Q: The target is a DUF35 domain-containing protein from Verrucomicrobiota, possibly just one domain of it: MSAPEEPTNNRLKQAEKITSHPEQYKVCEACGSIVVTRAVTCPSCHGYRFDASSFRVVSQAKDLAMRAAHSVLASDLM

The starting nanobody, numbered sequentially, is: QVQLVESGGGLVQAGGSLRLSCAASGYTSRIRWMGWFRQAPGKEREGVAAMSTITGETLYADSVKGRFTISRDKGKNTVYLQMDSLKPEDTATYYCAAFVRIRSGNLRTQWGQGTQVTVSS

Predicted complex (target, then binder):
């Protein structure tokens, strides 16, 4: 049904969205989740500490996209 | 664990150059990005330059593009920051940083001790 490249493309597109406007995001210092700047707590780990550096946002987004490209299974995307 | 050792900071006249070095040791196989951040007194820490250890892709802050160049020794976990055309506003403590993949697949930042760069007018 779905090809493995489709999940990889979606994650690359999501990473491109984040990296094009990194000022809209921040990274949870505890777990590394990328969240919008208005979030008060991390939805994944409930932490309150964030790194809003564009460098950290961009590097995290790109690393997650690379992981998806190398080890993505069809189940990573619904 | 990863240890980071910086060197190369100092005092330089505006328009001058400096080269920073950062050597990583320990469990370096999980380092995904290495780079530099800086913090001036009274300001928040900001990213300067970073390089992917996987692809070699580079990132630069807009304020340093065309003046600073990040590079890496082939086969080693040492990164350099060549800083040219330095301005007084580049004065800051410069920190080496490594973004290290942890078990969950996310990145954790390991910091160096920092080295002072002072640019006089």
């Amino acid at each position: 049904m779905s090809a493995p490249e489709e999940p990889t493309n979606n994650r690359l597109k999501q990473a491109e969205k984040i990296t094009s406007h990194p000022e809209q995001y921040k990274v949870c210092e505890a777990c590394g989740s990328i969240v919008v700047t208005r979030a008060v707590t991390c939805p994944s780990c409930h932490g309150y500490r964030f790194d809003a550096s564009s460098f950290r946002v961009v590097s995290q987004a790109k690393d997650l996209a690379m992981r998806a490209a190398h080890s993505v299974l069809a189940s990573d995307l619904m | 664990q990863v240890q980071l050792v910086e060197s190369g900071g100092g005092l330089v006249q505006a328009g001058g150059s400096l080269r920073l070095s950062c050597a990583a040791s320990g469990y370096t196989s999980r380092i995904r990005w290495m780079g530099w951040f800086r913090q001036a007194p009274g300001k928040e820490r900001e990213g300067v330059a970073a390089m992917s250890t996987i692809t070699g892709e580079t990132l630069y802050a807009d304020s340093v593009k065309g003046r600073f160049t990040i590079s890496r020794d082939k086969g080693k976990n040492t990164v350099y920051l060549q800083m040219d055309s330095l301005k007084p506003e580049d004065t800051a403590t410069y920190y080496c940083a490594a973004f290290v993949r942890i078990r969950s697949g996310n990145l954790r930042t390991q910091w160096g001790q920092g080295t002072q760069v002072t640019v006089s007018s």

All structures and binding effects here are computed rather than measured.

Binder E57, in CDR2, forms a salt bridge with target K62. Is the predicted complex more or less stable with E57S?

A: Less stable, and the binder has no reliable placement. Serine is short and neutral, so losing the charge pairing probably explains it.

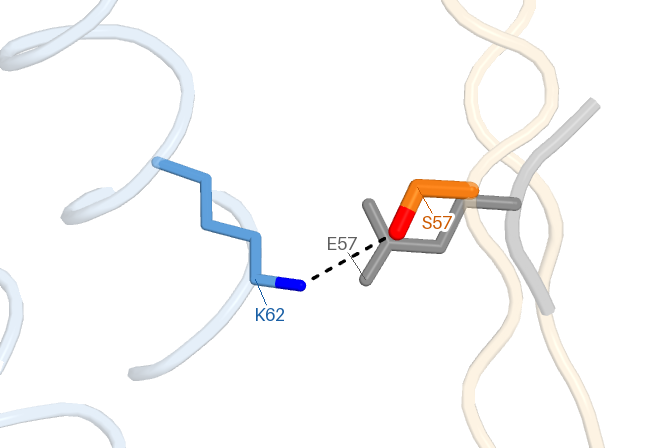
E57S beside target K62, with the old side chain gray, the new one orange and target residues blue. Only one of the repeated predictions is pictured each time, with dashes for its possible hydrogen bonds; a bond that most other predictions lack is treated as absent in the text.

Q: In CDR3, G105 grazes target D63, L64 and R67, while L107 lies against target Q60 and D63 and hydrogen-bonds through its backbone to R56 and Q60. How do G105D and L107H together affect the modelled bound state?

A: They stabilise it, and both enter the baseline. H107 keeps the bond to target R56, adds bonds to the E29 and A30 backbone, and rests on C31 and G32. D105 brushes target A30, and binder W33 gains a hydrogen bond to target D63. Closer pairing with the target loop may help, but neither swap can take sole credit.

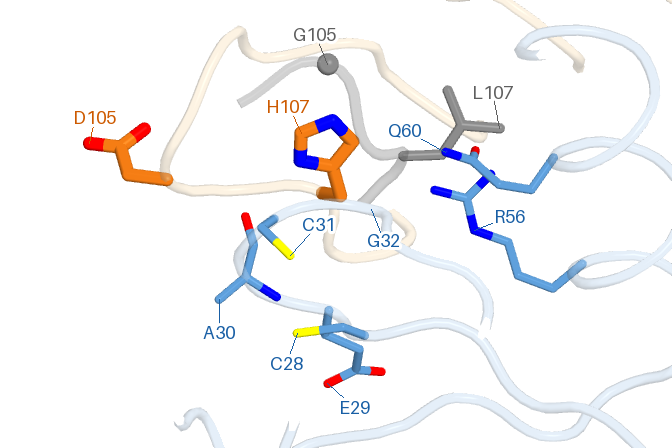
G105D and L107H near target E29, A30, C31, G32 and R56, with the old binder overlaid on the new pose.

Q: F99, in CDR3, sits against target F55, R56 and S59. What's the predicted binding outcome of F99L?

A: A large reduction, with no dependable pose. Leucine stays hydrophobic but lacks the flat ring that seems to suit this helix face.

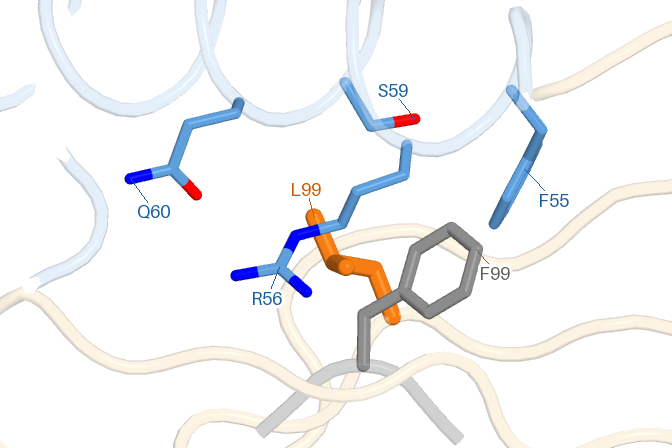
F99L beside target F55, R56, S59 and Q60.

Q: L59, in CDR2, touches target F55 and V58. Would L59F make the modelled complex more or less stable?

A: Much less stable, and the binding position becomes uncertain. The patch is hydrophobic, but a rigid ring may be the wrong shape for it.

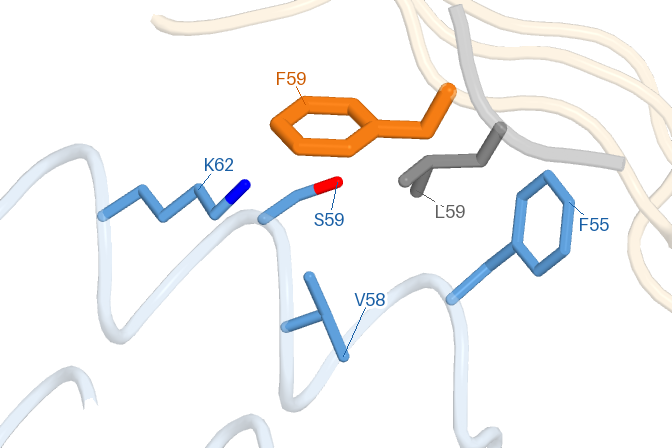
L59F beside target F55, V58, S59 and K62.

Q: How would F99N, replacing the ring against target F55, R56 and S59, affect the predicted bound state?

A: It is strongly destabilised, with no convincing arrangement. A small polar amide probably cannot cover the surface that phenylalanine buries.

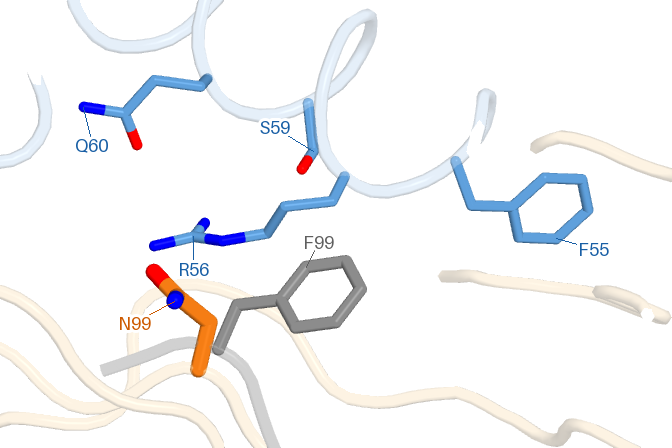
F99N overlaid on the earlier pose, near target F55, R56 and S59.

Q: I102, in CDR3, has no consistent contact with the target. What's the computed outcome of I102L?

A: An improvement, so L102 is carried forward. It makes no lasting contact either, leaving the gain unexplained by the interface.

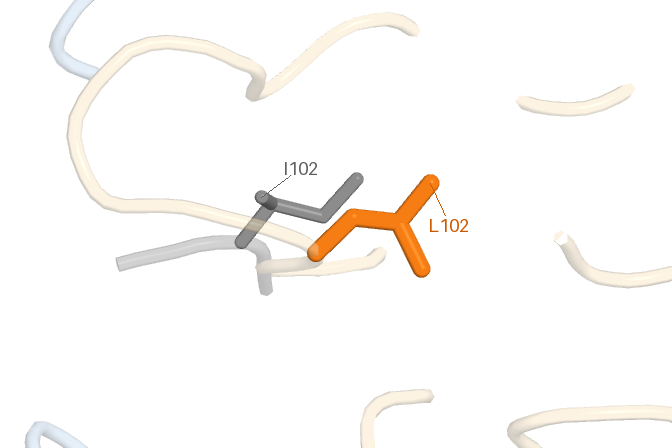
I102L, with no target residue close enough to draw.

Q: With L59A trimming the leucine against target F55 and V58, is the predicted complex more or less stable?

A: Far less stable, and no clear pose emerges. A methyl group likely leaves that hydrophobic patch uncovered.

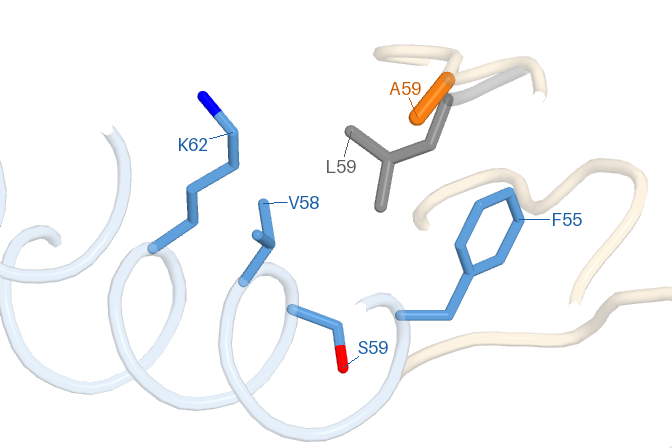
L59A overlaid on the earlier pose, near target F55 and V58.

Q: S104, in CDR3, lightly touches target A30 and C31. What does S104G do to the modelled bound state?

A: It destabilises it greatly. Glycine makes no regular target contact, but so small a loss hardly explains the drop. Extra loop flexibility is one possibility.

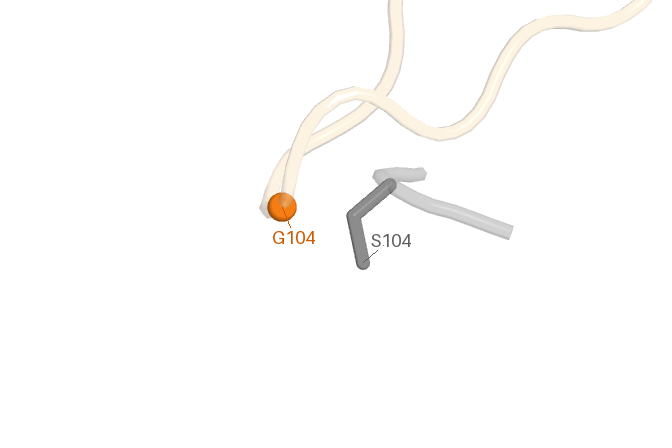
S104G, with no target residue close enough to draw.

Q: The baseline now carries L102, and F99 still meets target F55, R56 and S59. What's the predicted outcome of F99L here?

A: A large reduction again, without a trustworthy pose. L102 evidently doesn't compensate for the missing ring.

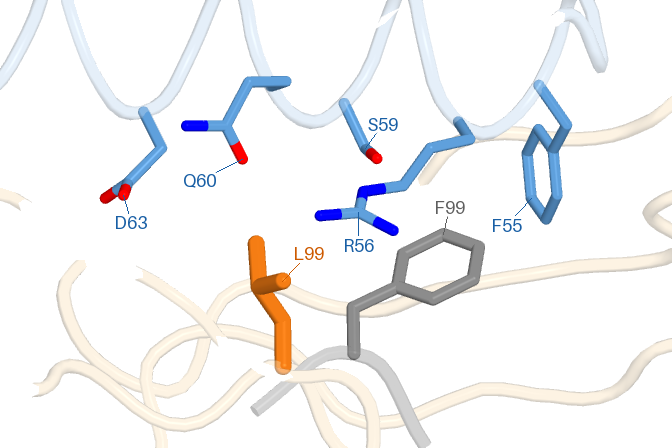
F99L near target F55, R56, S59, Q60 and D63.

Q: Binder R30, in CDR1, holds no persistent target contact. Would R30S leave the computed complex more or less stable?

A: More stable, and S30 joins the baseline. The swap removes a long, positive side chain, but serine has no stable contact either, so the cause is unclear.

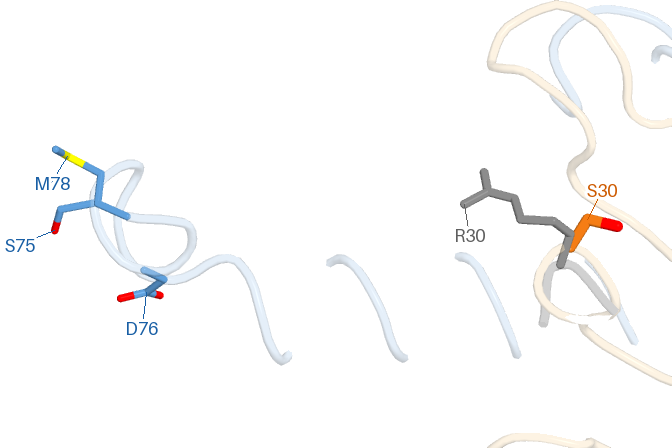
R30S with target S75, D76 and M78.

Q: Binder D105 just brushes target A30. How does D105S affect the predicted bound state?

A: It is destabilised. Serine grazes target E29 and A30. Binder H107 gains contact with target E29 and binder T109 bonds to target D51, but H107 loses a backbone bond with target A30. Aspartate may help indirectly by shaping the loop.

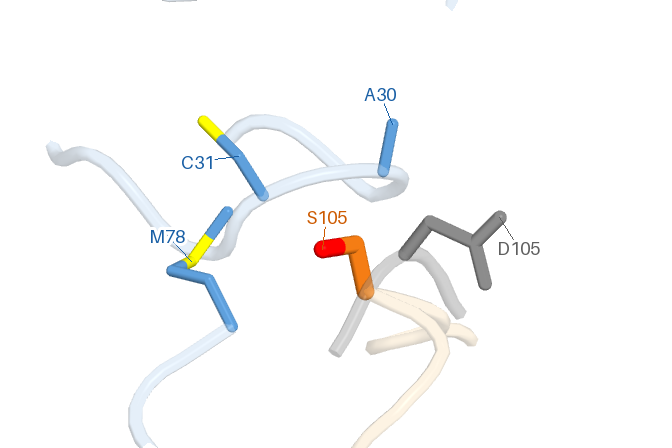
D105S near target A30, C31 and M78.

Q: Binder L59 now contacts target K62 as well as F55 and V58. What's the modelled outcome of L59T?

A: A steep reduction, with the binder's position unresolved. Threonine is shorter and partly polar. Since phenylalanine and alanine also fare badly, the site seems to need leucine's size and shape.

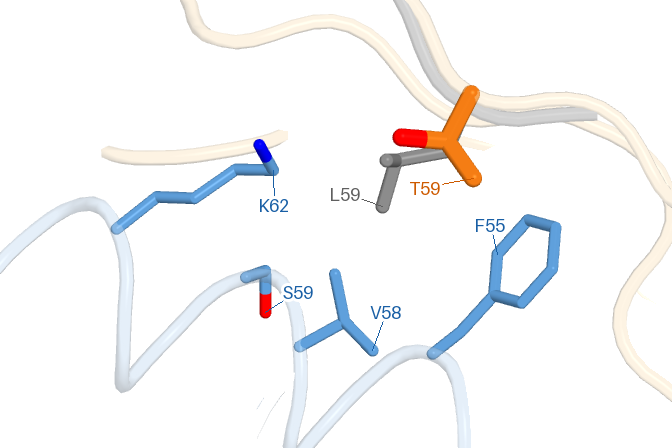
L59T overlaid on the earlier pose, near target F55, V58 and K62.

Q: N106, in CDR3, shares a backbone hydrogen bond with target A30. Is the predicted complex more or less stable with N106A?

A: Less stable. Alanine keeps that bond, but binder H107 and R108 lose backbone bonds with target A30 and E29, respectively. New contacts from binder L59 to target S59 and binder T109 to target D51 don't make up for it. Asparagine may help align its neighbours.

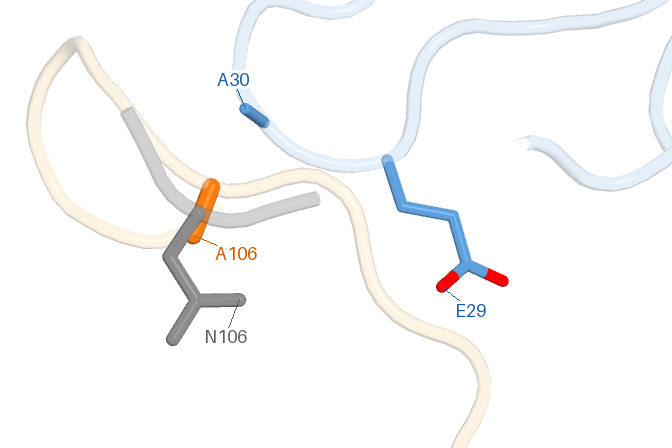
N106A beside target E29 and A30.

Q: How does F99W, enlarging the ring against target F55, R56 and S59, affect the computed bound state?

A: It is heavily destabilised. Tryptophan keeps target F55 and R56 but loses S59. Although binder H107 gains contact with target E29, it loses a backbone bond with A30. Binder W33's bond to target D63 and binder R108's salt bridge with target E29 also go. The bulkier ring probably displaces the binder, so aromaticity alone seems insufficient.

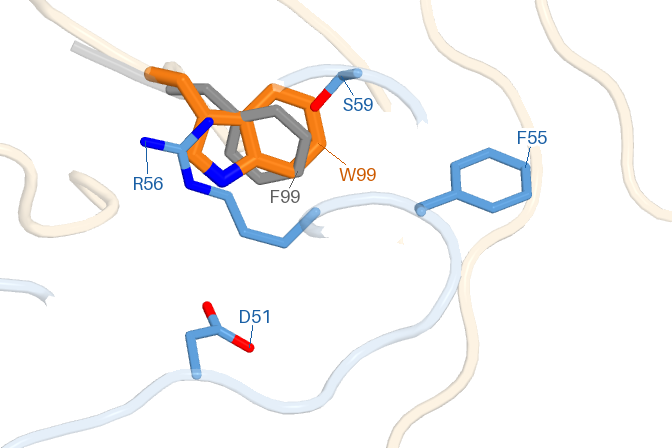
F99W near target D51, F55, R56 and S59.

Q: T109, in CDR3, makes only glancing contact with target D51 and R56. What's the predicted outcome of T109L?

A: A large reduction, with no settled pose. Leucine puts hydrophobic bulk beside charged residues and removes a hydroxyl that bonds to target D51 in some variants, either of which could matter.

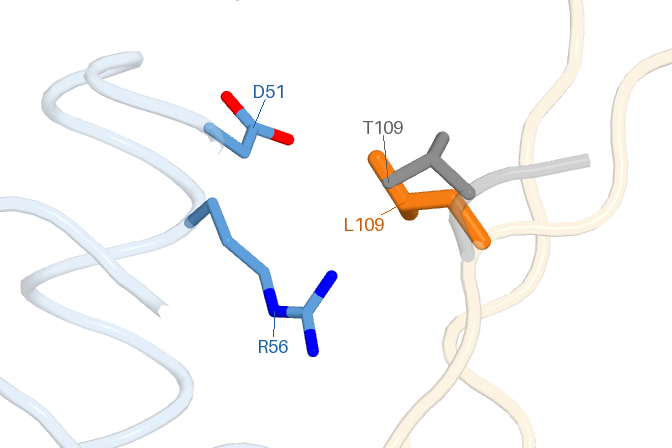
T109L beside target D51 and R56.

Q: R108, in CDR3, has a salt bridge and a backbone bond with target E29, and lies against the similarly charged target R49. Would R108W make the modelled complex more or less stable?

A: Much less stable. Tryptophan finds no lasting contact, and binder H107 loses its backbone bonds to target E29 and R56. The pairing with E29 apparently anchors the loop, outweighing any repulsion from R49.

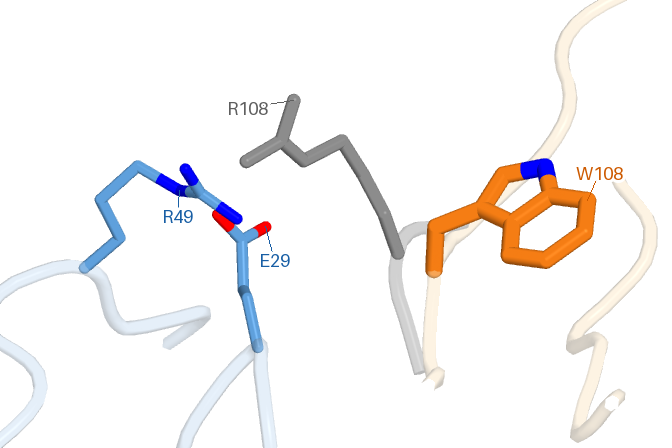
R108W beside target E29 and R49.

Q: In CDR2, A50 touches target F55 and E57 pairs with target K62. How do A50Q and E57D together affect the predicted bound state?

A: It is strongly destabilised, with no credible placement. Glutamine may crowd target F55, and aspartate keeps the charge but may fall short of K62. Their effects can't be separated.

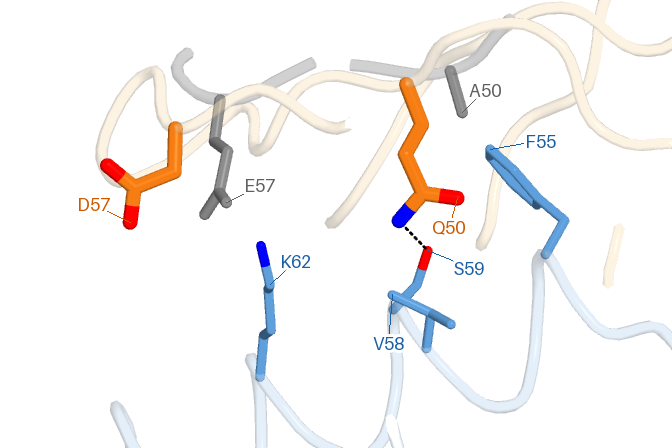
A50Q and E57D near target F55, V58, S59 and K62.

Q: V100, in CDR3, only skims target R56. What's the computed outcome of V100P?

A: An improvement, and P100 is kept. Proline also skims R56, but binder L102 now nestles against target D63, L64 and R67, and binder R101 no longer sits close to the positive R67. Binder I54 loses contact with target M66, and binder N106 loses its bond with target A30. Proline's constrained backbone plausibly sets the loop in a better shape.

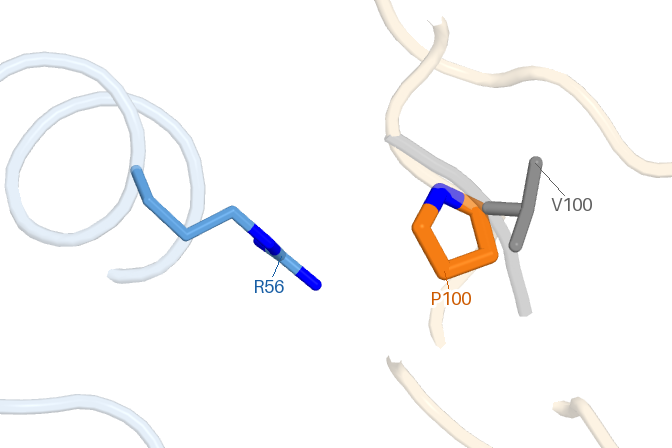
V100P beside target R56.

Q: Which design is best overall?

A: The one carrying R30S, V100P, I102L, G105D and L107H. It is predicted to bind far better than the start, with a confidently modelled interface: QVQLVESGGGLVQAGGSLRLSCAASGYTSSIRWMGWFRQAPGKEREGVAAMSTITGETLYADSVKGRFTISRDKGKNTVYLQMDSLKPEDTATYYCAAFPRLRSDNHRTQWGQGTQVTVSS

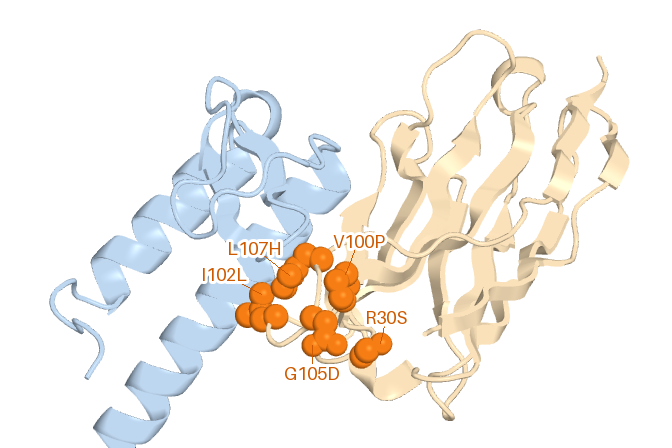
The final complex, with the target pale blue, the binder pale orange and side chains that differ from the start as orange spheres.

Q: What does this target want from a binder?

A: The predictions favor closely fitted hydrophobic side chains around target F55: phenylalanine at binder position 99, leucine at 59 and possibly a small residue at 50. Further along the helix, they favor binder E57 paired with target K62, while binder R32 and W33 engage target D63 and binder L102 covers target D63, L64 and R67.

At the target's E29 to G32 stretch, they favor backbone hydrogen bonds from binder H107 and a salt bridge from binder R108, with the small, polar T109 bonding to target D51 nearby. Binder P100, S104, D105 and N106 seem to support the loop's shape, and S30 helps for no visible reason.

They argue against resizing binder residue 59 or 99, removing the charge at 57, putting glycine at 104, or placing bulky hydrophobic groups at 108 or 109.